# A minibinder on the sheet of a pyridoxamine 5'-phosphate oxidase family protein

The target is a pyridoxamine 5'-phosphate oxidase family protein from Yinghuangia sp. ASG 101, possibly a single domain of the full protein. Its site is a surface of β-strands and adjoining loops, where nonpolar side chains lie among histidines and charged groups.

Target sequence: MACDGSPVRLPRLMEASDTEAWRLLDRTEYGHAVVTLHGFPAVRPAGHLLDHDSLVVRTALPPDLLTTAGDRPSPLAYHVHEIDPTSGNGWEVTVLGLAEPIADPRAEARYRVSLPGWTHGHYDTVLRLHPHTVTGFRLGHPLSLVPDACPVGVR

Starting sequence of the 65-residue binder: RRRFRFRFEIDGDDSEIDLIALYRVLRQFYEFLKELYGDDNEEVRNFYRILRAVSAEIRKQARRS

Structure prediction before any mutation:
């Protein structure tokens, strides 16, 4: 008999608080940026850091694709996850918001030094993502998400 | 470099992106675009078509088992 004897093997999505989602972002360096490119979705690798209430994102996008709307910020989804491929347990965070170029060249240069880069990437765009919505989930079995639950010492 | 035409563009190793996780992100982004631009916007409608395609692919892979 398994630990809990349950036939349930399917992972559950448990919503994480905003505070937990920001902590998960703060302890990670890499994710993926989702944008619209010529009217269609495009997904690109990216690095990030937190700066007060926003994310600074360094992404593998052509510099002129997100900023062609002139002075208006562009929609962007930023996604980070850590999922154990063996158990399927883990978490994910998605930040939806508006991204804009870093106007101050000195600030932009400082962010580039602090952000992970690619050794053979051809695109290298640094953006500020202003969050509109932060959504976090934990993936796991119900008992593995209960504090002090497994093993409970009762079963 | 490999790309999925008319579904979505993924740069890098396509095998690293879980299709279900991708669907969740795209759906969230679609709802955001819809909020910003409205249902009648061409980008929003294109995004909807891609979501349907990803959903269909997920169902197809599930039937394989």
């Amino acid at each position: 008999m398994a630990c809990d004897g349950s036939p349930v093997r399917l992972p559950r999505l448990m919503e994480a608080s905003d505070t937990e989602a920001w902590r998960l972002l703060d302890r990670t360096e890499y994710g993926h940026a989702v944008v619209t490119l010529h009217g269609f979705p495009a997904v690109r690798p990216a690095g990030h850091l937190l700066d007060h209430d926003s994310l600074v994102v360094r992404t593998a996008l052509p510099p002129d694709l997100l900023t062609t709307a002139g002075d208006r910020p562009s929609p962007l989804a930023y996604h980070v996850h850590e999922i154990d491929p063996t158990s399927g347990n883990g978490w994910e965070v998605t930040v939806l918001g508006l991204a804009e170029p870093i106007a101050d060249p000195r600030a932009e240069a400082r962010y580039r030094v602090s952000l992970p880069g690619w050794t053979h990437g051809h695109y290298d765009t640094v953006l500020r993502l202003h969050p509109h919505t932060v959504t976090g989930f934990r993936l796991g079995h119900p008992l593995s998400l209960v504090p002090d639950a497994c093993p409970v010492g009762v079963r | 470099r490999r790309r999925f035409r008319f579904r979505f563009e993924i740069d890098g190793d396509d095998s690293e992106i879980d299709l279900i996780a991708l669907y969740r992100v795209l759906r969230q982004f679609y709802e955001f675009l819809k909020e910003l631009y409205g249902d009648d916007n061409e980008e929003v409608r294109n995004f909807y078509r891609i979501l349907r395609a990803v959903s269909a692919e997920i169902r197809k892979q599930a039937r394989r088992s």

Nothing here has been measured: every structure and outcome comes from prediction. All mutations are in the binder, and each design is compared with the best so far, called the incumbent.

At the outset, the binder's first helix lays Phe29 and Phe32 against a nonpolar patch around target Pro75 and Leu96, while its Arg24 pairs with target Glu92. The second helix reaches target Thr36, Phe40 and Pro41.

## The two helices

The predicted effect of Arg7Gly, Val25Ala and Tyr37Phe is an increase in binding. Position 7, in a strand, has no lasting contact before or after. In the first helix, Ala25 meets target His79 as valine did, while Phe37 keeps target Pro75 and adds Arg72 and Pro73. The binder resettles, bringing its Phe8 against target Val43 and its Glu43 into a salt bridge with target Arg72. Less bulk at 25 may allow a better fit, but no mutation is isolated. This design becomes the incumbent.

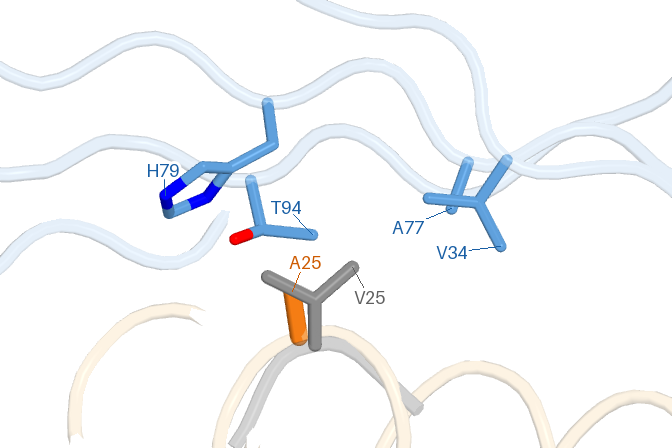
Val25Ala near target Val34, Ala77, His79 and Thr94, with the old side chain gray, the new one orange and target residues blue. Here and below, any dashes link polar atoms that lie close in one sampled model; the text counts only contacts that most of the models share.

Under Asp18Glu, Glu43Gly and Phe47Thr, the modelled interface becomes neither stronger nor weaker. Glu18 trades target Ile83 for a hydrogen bond to His81. In the second helix, Gly43 forfeits the salt bridge, and Thr47 keeps target Pro41 but releases Val34 and Thr36. Gains may offset losses, and the incumbent stays.

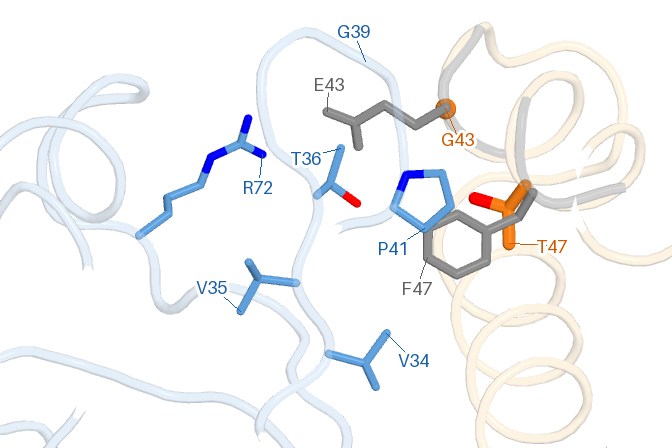
Phe47Thr and Glu43Gly beside target Val34, Thr36, Gly39, Pro41 and Arg72.

With Arg2Ser, Asp11Ser and Phe47Val, the complex is predicted to form about as readily, so none is kept. Position 2 remains off the interface. Ser11, in a loop, loses target Pro45 but retains a hydrogen bond to target Val43 that uses only backbone atoms. Val47 holds target Pro41 alone, again suggesting that an aromatic ring is dispensable here.

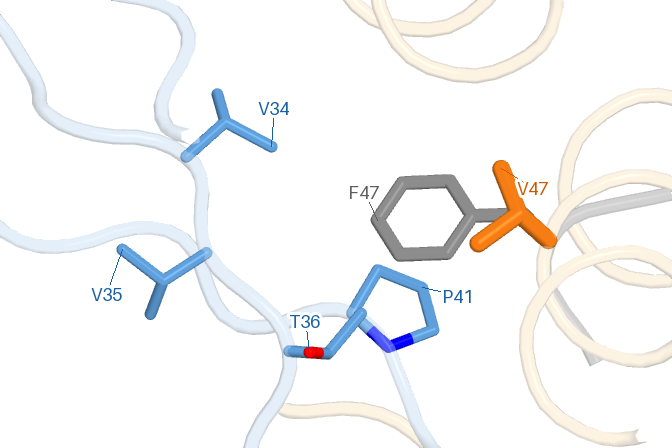
Phe47Val beside target Val34, Val35, Thr36 and Pro41.

## The central patch and its rim

After Ile17Asn, Ala21Lys and Phe29Leu, predicted binding deteriorates sharply, and the mutations are dropped. The variant cannot be placed reliably, so only the old contacts offer clues. Ile17 and Ala21 grazed the area around target His81, whereas Phe29 covered target Val34, Val35, Pro75, Leu76, Ala77 and Leu96. Leucine may underfill that broad patch, although a crowded Lys21 could also be responsible.

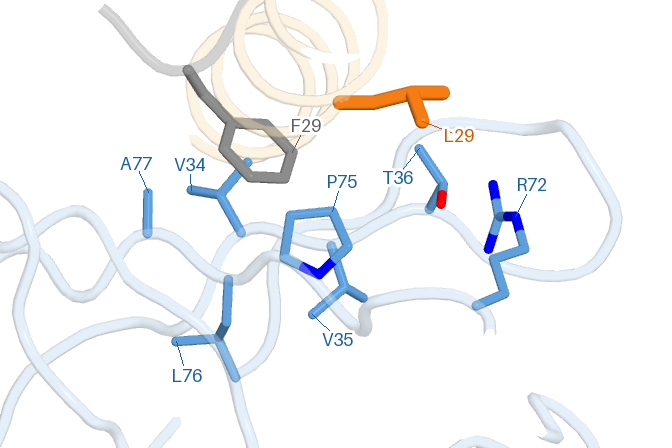
Phe29Leu, laid onto the earlier pose, near target Val34, Val35, Pro75, Leu76 and Ala77.

Computed against the incumbent, Ala25Asp, Gln28Asn and Phe32Tyr are strongly negative for binding and are discarded. The placement is again uncertain. Aspartate may bury a charge by target His79, asparagine may fall short of Gln28's hydrogen bond to target Thr135, and tyrosine adds a hydroxyl where Phe32 met target Pro75, Leu96 and Leu98. Their effects cannot be separated.

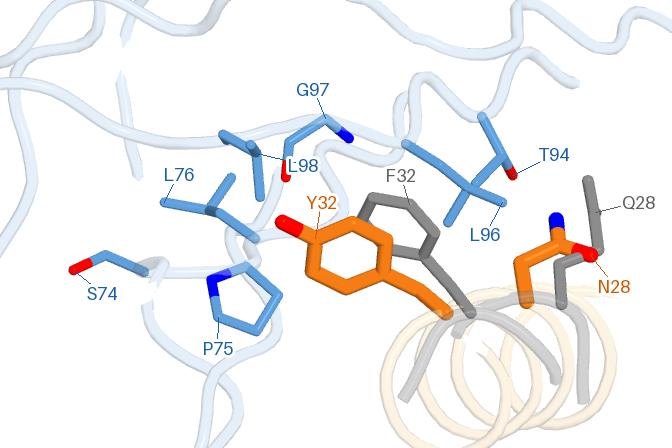
Phe32Tyr and Gln28Asn, laid onto the earlier pose, near target Pro75, Thr94, Leu96 and Leu98.

Arg2Trp, Ala25Asn and Glu43Lys are expected to weaken binding greatly, and the incumbent stands. No dependable arrangement emerges. Arg2 had no steady partner, so suspicion falls on a polar amide replacing the methyl beside target His79, and on a positive charge replacing the acid that paired with target Arg72.

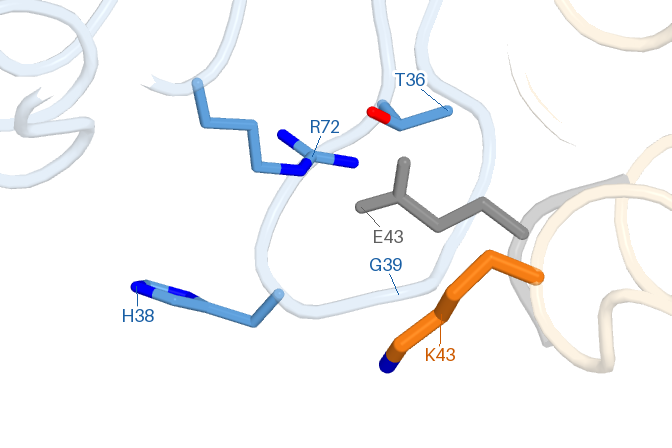
Glu43Lys, laid onto the earlier pose, near target Thr36, Gly39 and Arg72.

## The flanking loops and strands

The predicted change in binding for Asn46Gln is essentially nil. In the second helix, Asn46 hydrogen-bonds to the backbone of target Gly39, while the longer glutamine only brushes Gly39 and Phe40. The bond seems to contribute little, and asparagine stays.

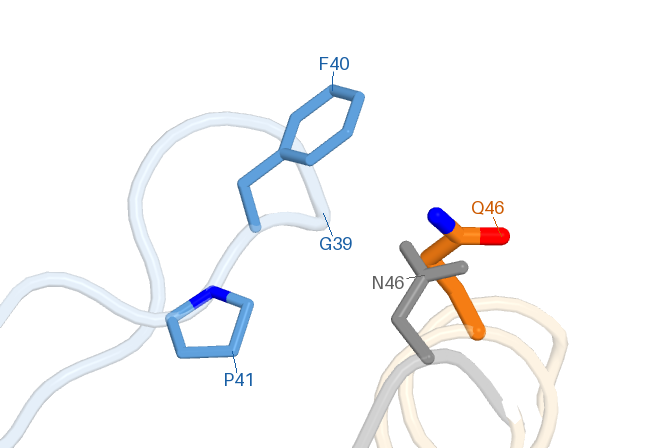
Asn46Gln beside target Gly39, Phe40 and Pro41.

Under Asp18His, Asn41Asp and Phe47Thr, the modelled interface becomes stronger. His18 leaves target Ile83 to rest against His81 and hydrogen-bond with it, while binder Ile17 takes up Ile83. In the loop between the helices, Asp41 forms a salt bridge with target Arg72, where asparagine had no regular partner. Thr47 again keeps only target Pro41. A bond to His81 and Thr47 both appeared earlier without a net gain, which points toward the new charge pair without isolating it. All three mutations enter the incumbent.

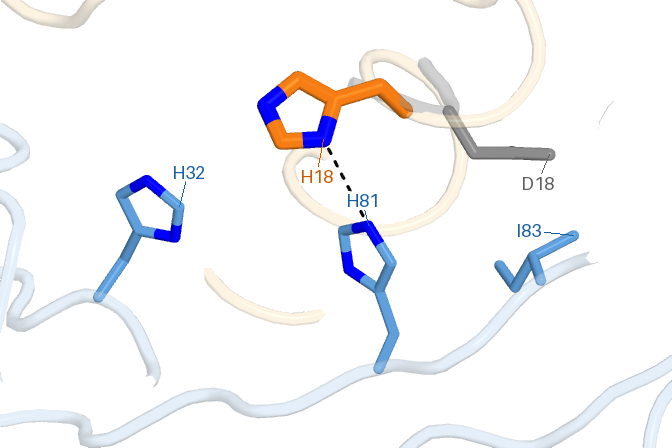
Asp18His beside target His32, His81 and Ile83.

With Glu43Gly alone, the complex is predicted to form about as readily. Glycine gives up target Thr36 and the salt bridge to Arg72, and scarcely reaches Gly39. That bridge therefore looks expendable, perhaps because exposed ion pairs compete with water and binder Asp41 also serves the arginine. The incumbent keeps Glu43.

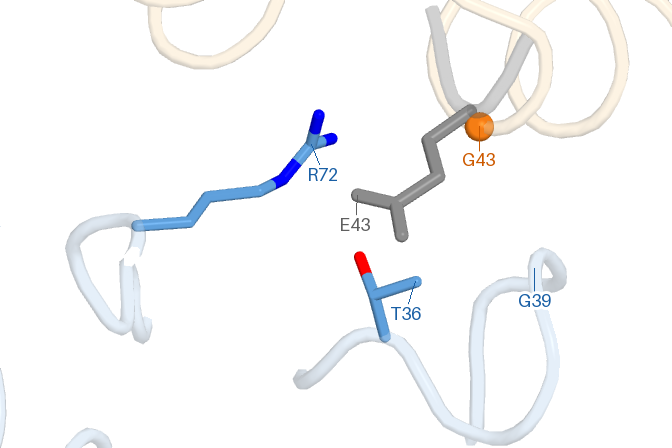
Glu43Gly beside target Thr36, Gly39 and Arg72.

After Phe6Asn, predicted binding improves, giving a new incumbent. The ring, in a binder loop, only skimmed target Pro41, and asparagine makes no persistent contact. Elsewhere, binder Leu22 gains target His32, and binder His18 gains target Pro85 while losing its hydrogen bond to His81. The benefit belongs to this mutation, but the contacts do not clearly explain it.

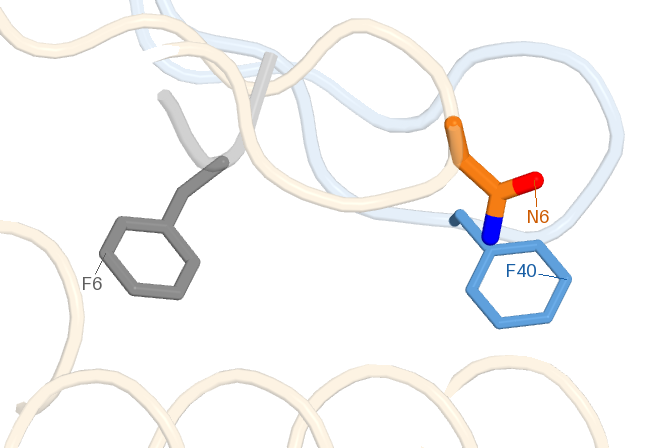
Phe6Asn near target Phe40, with the old binder laid onto the new pose.

## The first helix along the target's histidines

Computed against the incumbent, Ala25Tyr is strongly negative for binding and is not kept. Tyrosine retains target His79 and adds Val34, but the binder moves: its Phe8 loses target Val43, and its Ile17 loses target Ile83 and Pro85. The ring probably acts as a wedge, gaining local contact at the expense of the wider fit.

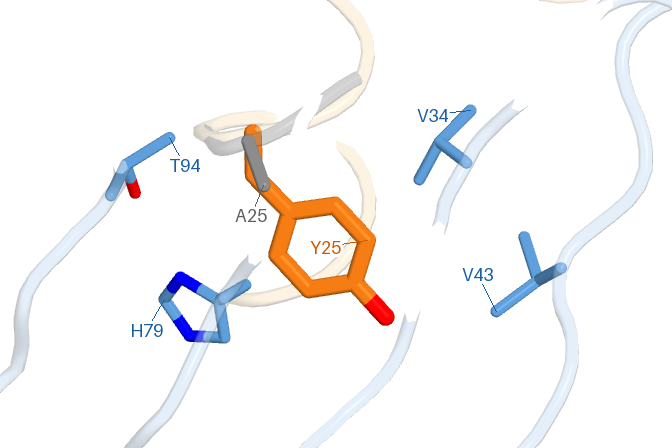
Ala25Tyr among target Val34, Val43, His79 and Thr94.

Phe8Leu, Leu22Ile and Leu26Tyr are expected to weaken binding, so the incumbent remains. Leu8 keeps target Val43 but loses Ala42, while Tyr26 adds Val43 to its contact with target Pro41. Where Leu22 sat firmly against target His32 and His79, the β-branched isoleucine makes only glancing contact. Binder His18 also regains its bond to target His81 but loses Pro85 and its bond to the Ile83 backbone. Looser seating of the helix is a plausible cause.

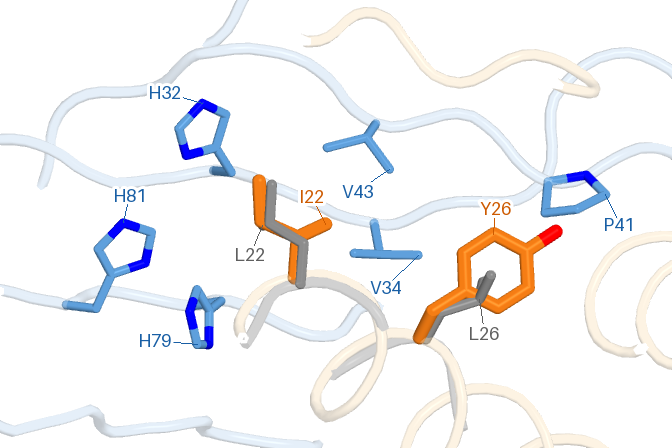
Leu22Ile and Leu26Tyr near target His32, Pro41, Val43, His79 and His81.

The predicted change for Phe8Leu, Ala21Met and Glu43Ser is negligible, and they are set aside. Met21 lies against target His81, Ile83 and Glu92, which alanine hardly reached, and Ser43 replaces the salt bridge to target Arg72 with a hydrogen bond. However, Leu8 disengages and binder His18 loses contacts, possibly cancelling any gain.

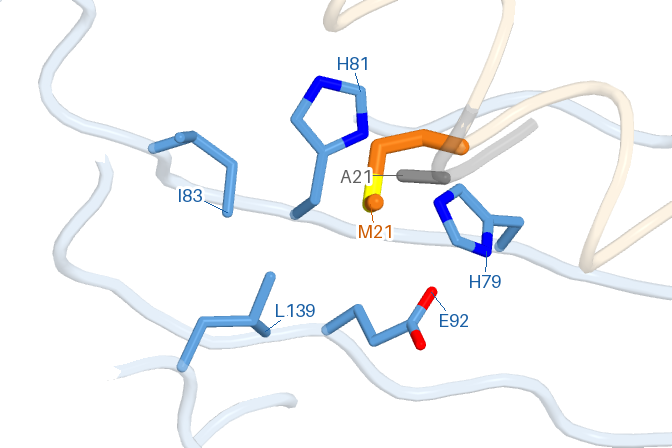
Ala21Met among target His79, His81, Ile83, Glu92 and Leu139.

Under Ile17Val, Ala21Ser and Glu43Gly, the modelled interface is neither stronger nor weaker, leaving the incumbent in place. Val17 keeps target Ile83 and Pro85 but loses Pro11, and Gly43 again drops the salt bridge. Ser21 hydrogen-bonds to target His79, His81 and Glu92, though such bonds may only repay the cost of displacing water.

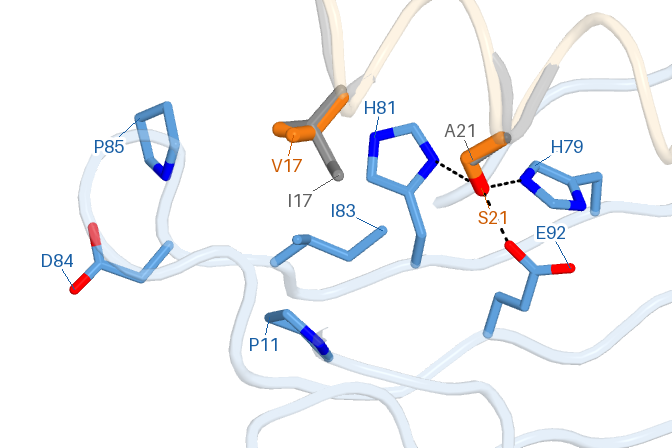
Ile17Val and Ala21Ser near target Pro11, His79, His81, Ile83, Pro85 and Glu92.

## The first helix over Val34 and Pro75 of the target

With Glu16Asp, Ala25Leu and Phe37Ile, the complex is predicted to form less readily, and none is adopted. Position 16 stays clear of the target. Leu25, like tyrosine before it, adds target Val34 as the binder shifts and its Ile17 loses target Ile83 and Pro85. Ile37 abandons the ring's contacts with target Arg72, Pro73 and Pro75. Both crowding at 25 and lost coverage at 37 may contribute.

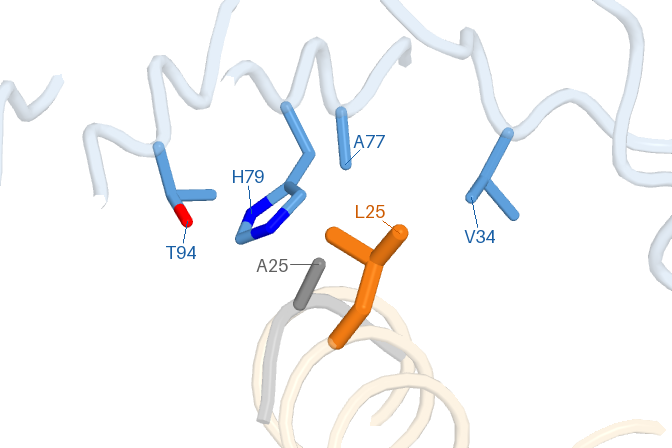
Ala25Leu among target Val34, Ala77, His79 and Thr94.

After Phe29Asp, Phe37Trp and Asn46Val, predicted binding deteriorates severely, and the incumbent holds. No trustworthy complex is obtained. A carboxylate in the nonpolar patch that Phe29 filled is the likeliest cause. Tryptophan may also be too large beside target Pro75, and the Val46 side chain cannot hydrogen-bond to target Gly39.

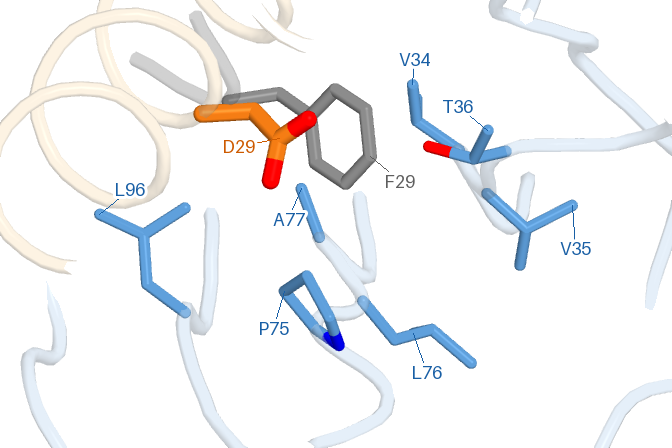
Phe29Asp, laid onto the earlier pose, near target Val34, Val35, Pro75, Leu76, Ala77 and Leu96.

## The interface as a whole

The best design carries Phe6Asn, Arg7Gly, Asp18His, Val25Ala, Tyr37Phe, Asn41Asp and Phe47Thr. It is predicted to bind far better than the starting design, through a confidently modelled interface.

Final sequence: RRRFRNGFEIDGDDSEIHLIALYRALRQFYEFLKELFGDDDEEVRNTYRILRAVSAEIRKQARRS

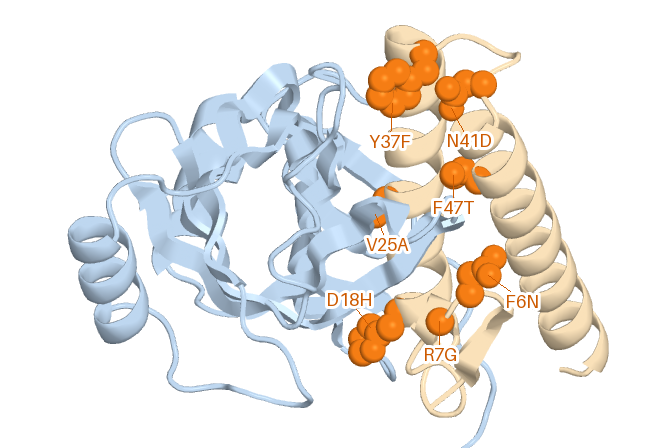
The final complex, with the target pale blue, the binder pale orange and side chains that differ from the start shown as orange spheres.

The predictions favor a binder whose first helix lies close to the sheet, with phenylalanines at 29, 32 and 37 covering the surface around target Pro75. Binder Gln28 and Arg24 supply polar partners for target Thr135 and Glu92, while Ile17, His18 and Leu22 seat the helix near the target's histidines and Ile83. Most of these preferences rest on combined mutations or persistent contacts.

Near target Arg72, the models favor an acid such as binder Asp41, although the one at 43 can be spared. Binder positions 21, 46 and 47 tolerate some variety, and position 6 does better with asparagine than phenylalanine. Position 25, facing target His79, appears to need a small nonpolar side chain such as alanine. The changes to avoid are bulk or polarity at 25, loss of the ring at 29 and, less certainly, a positive charge facing target Arg72.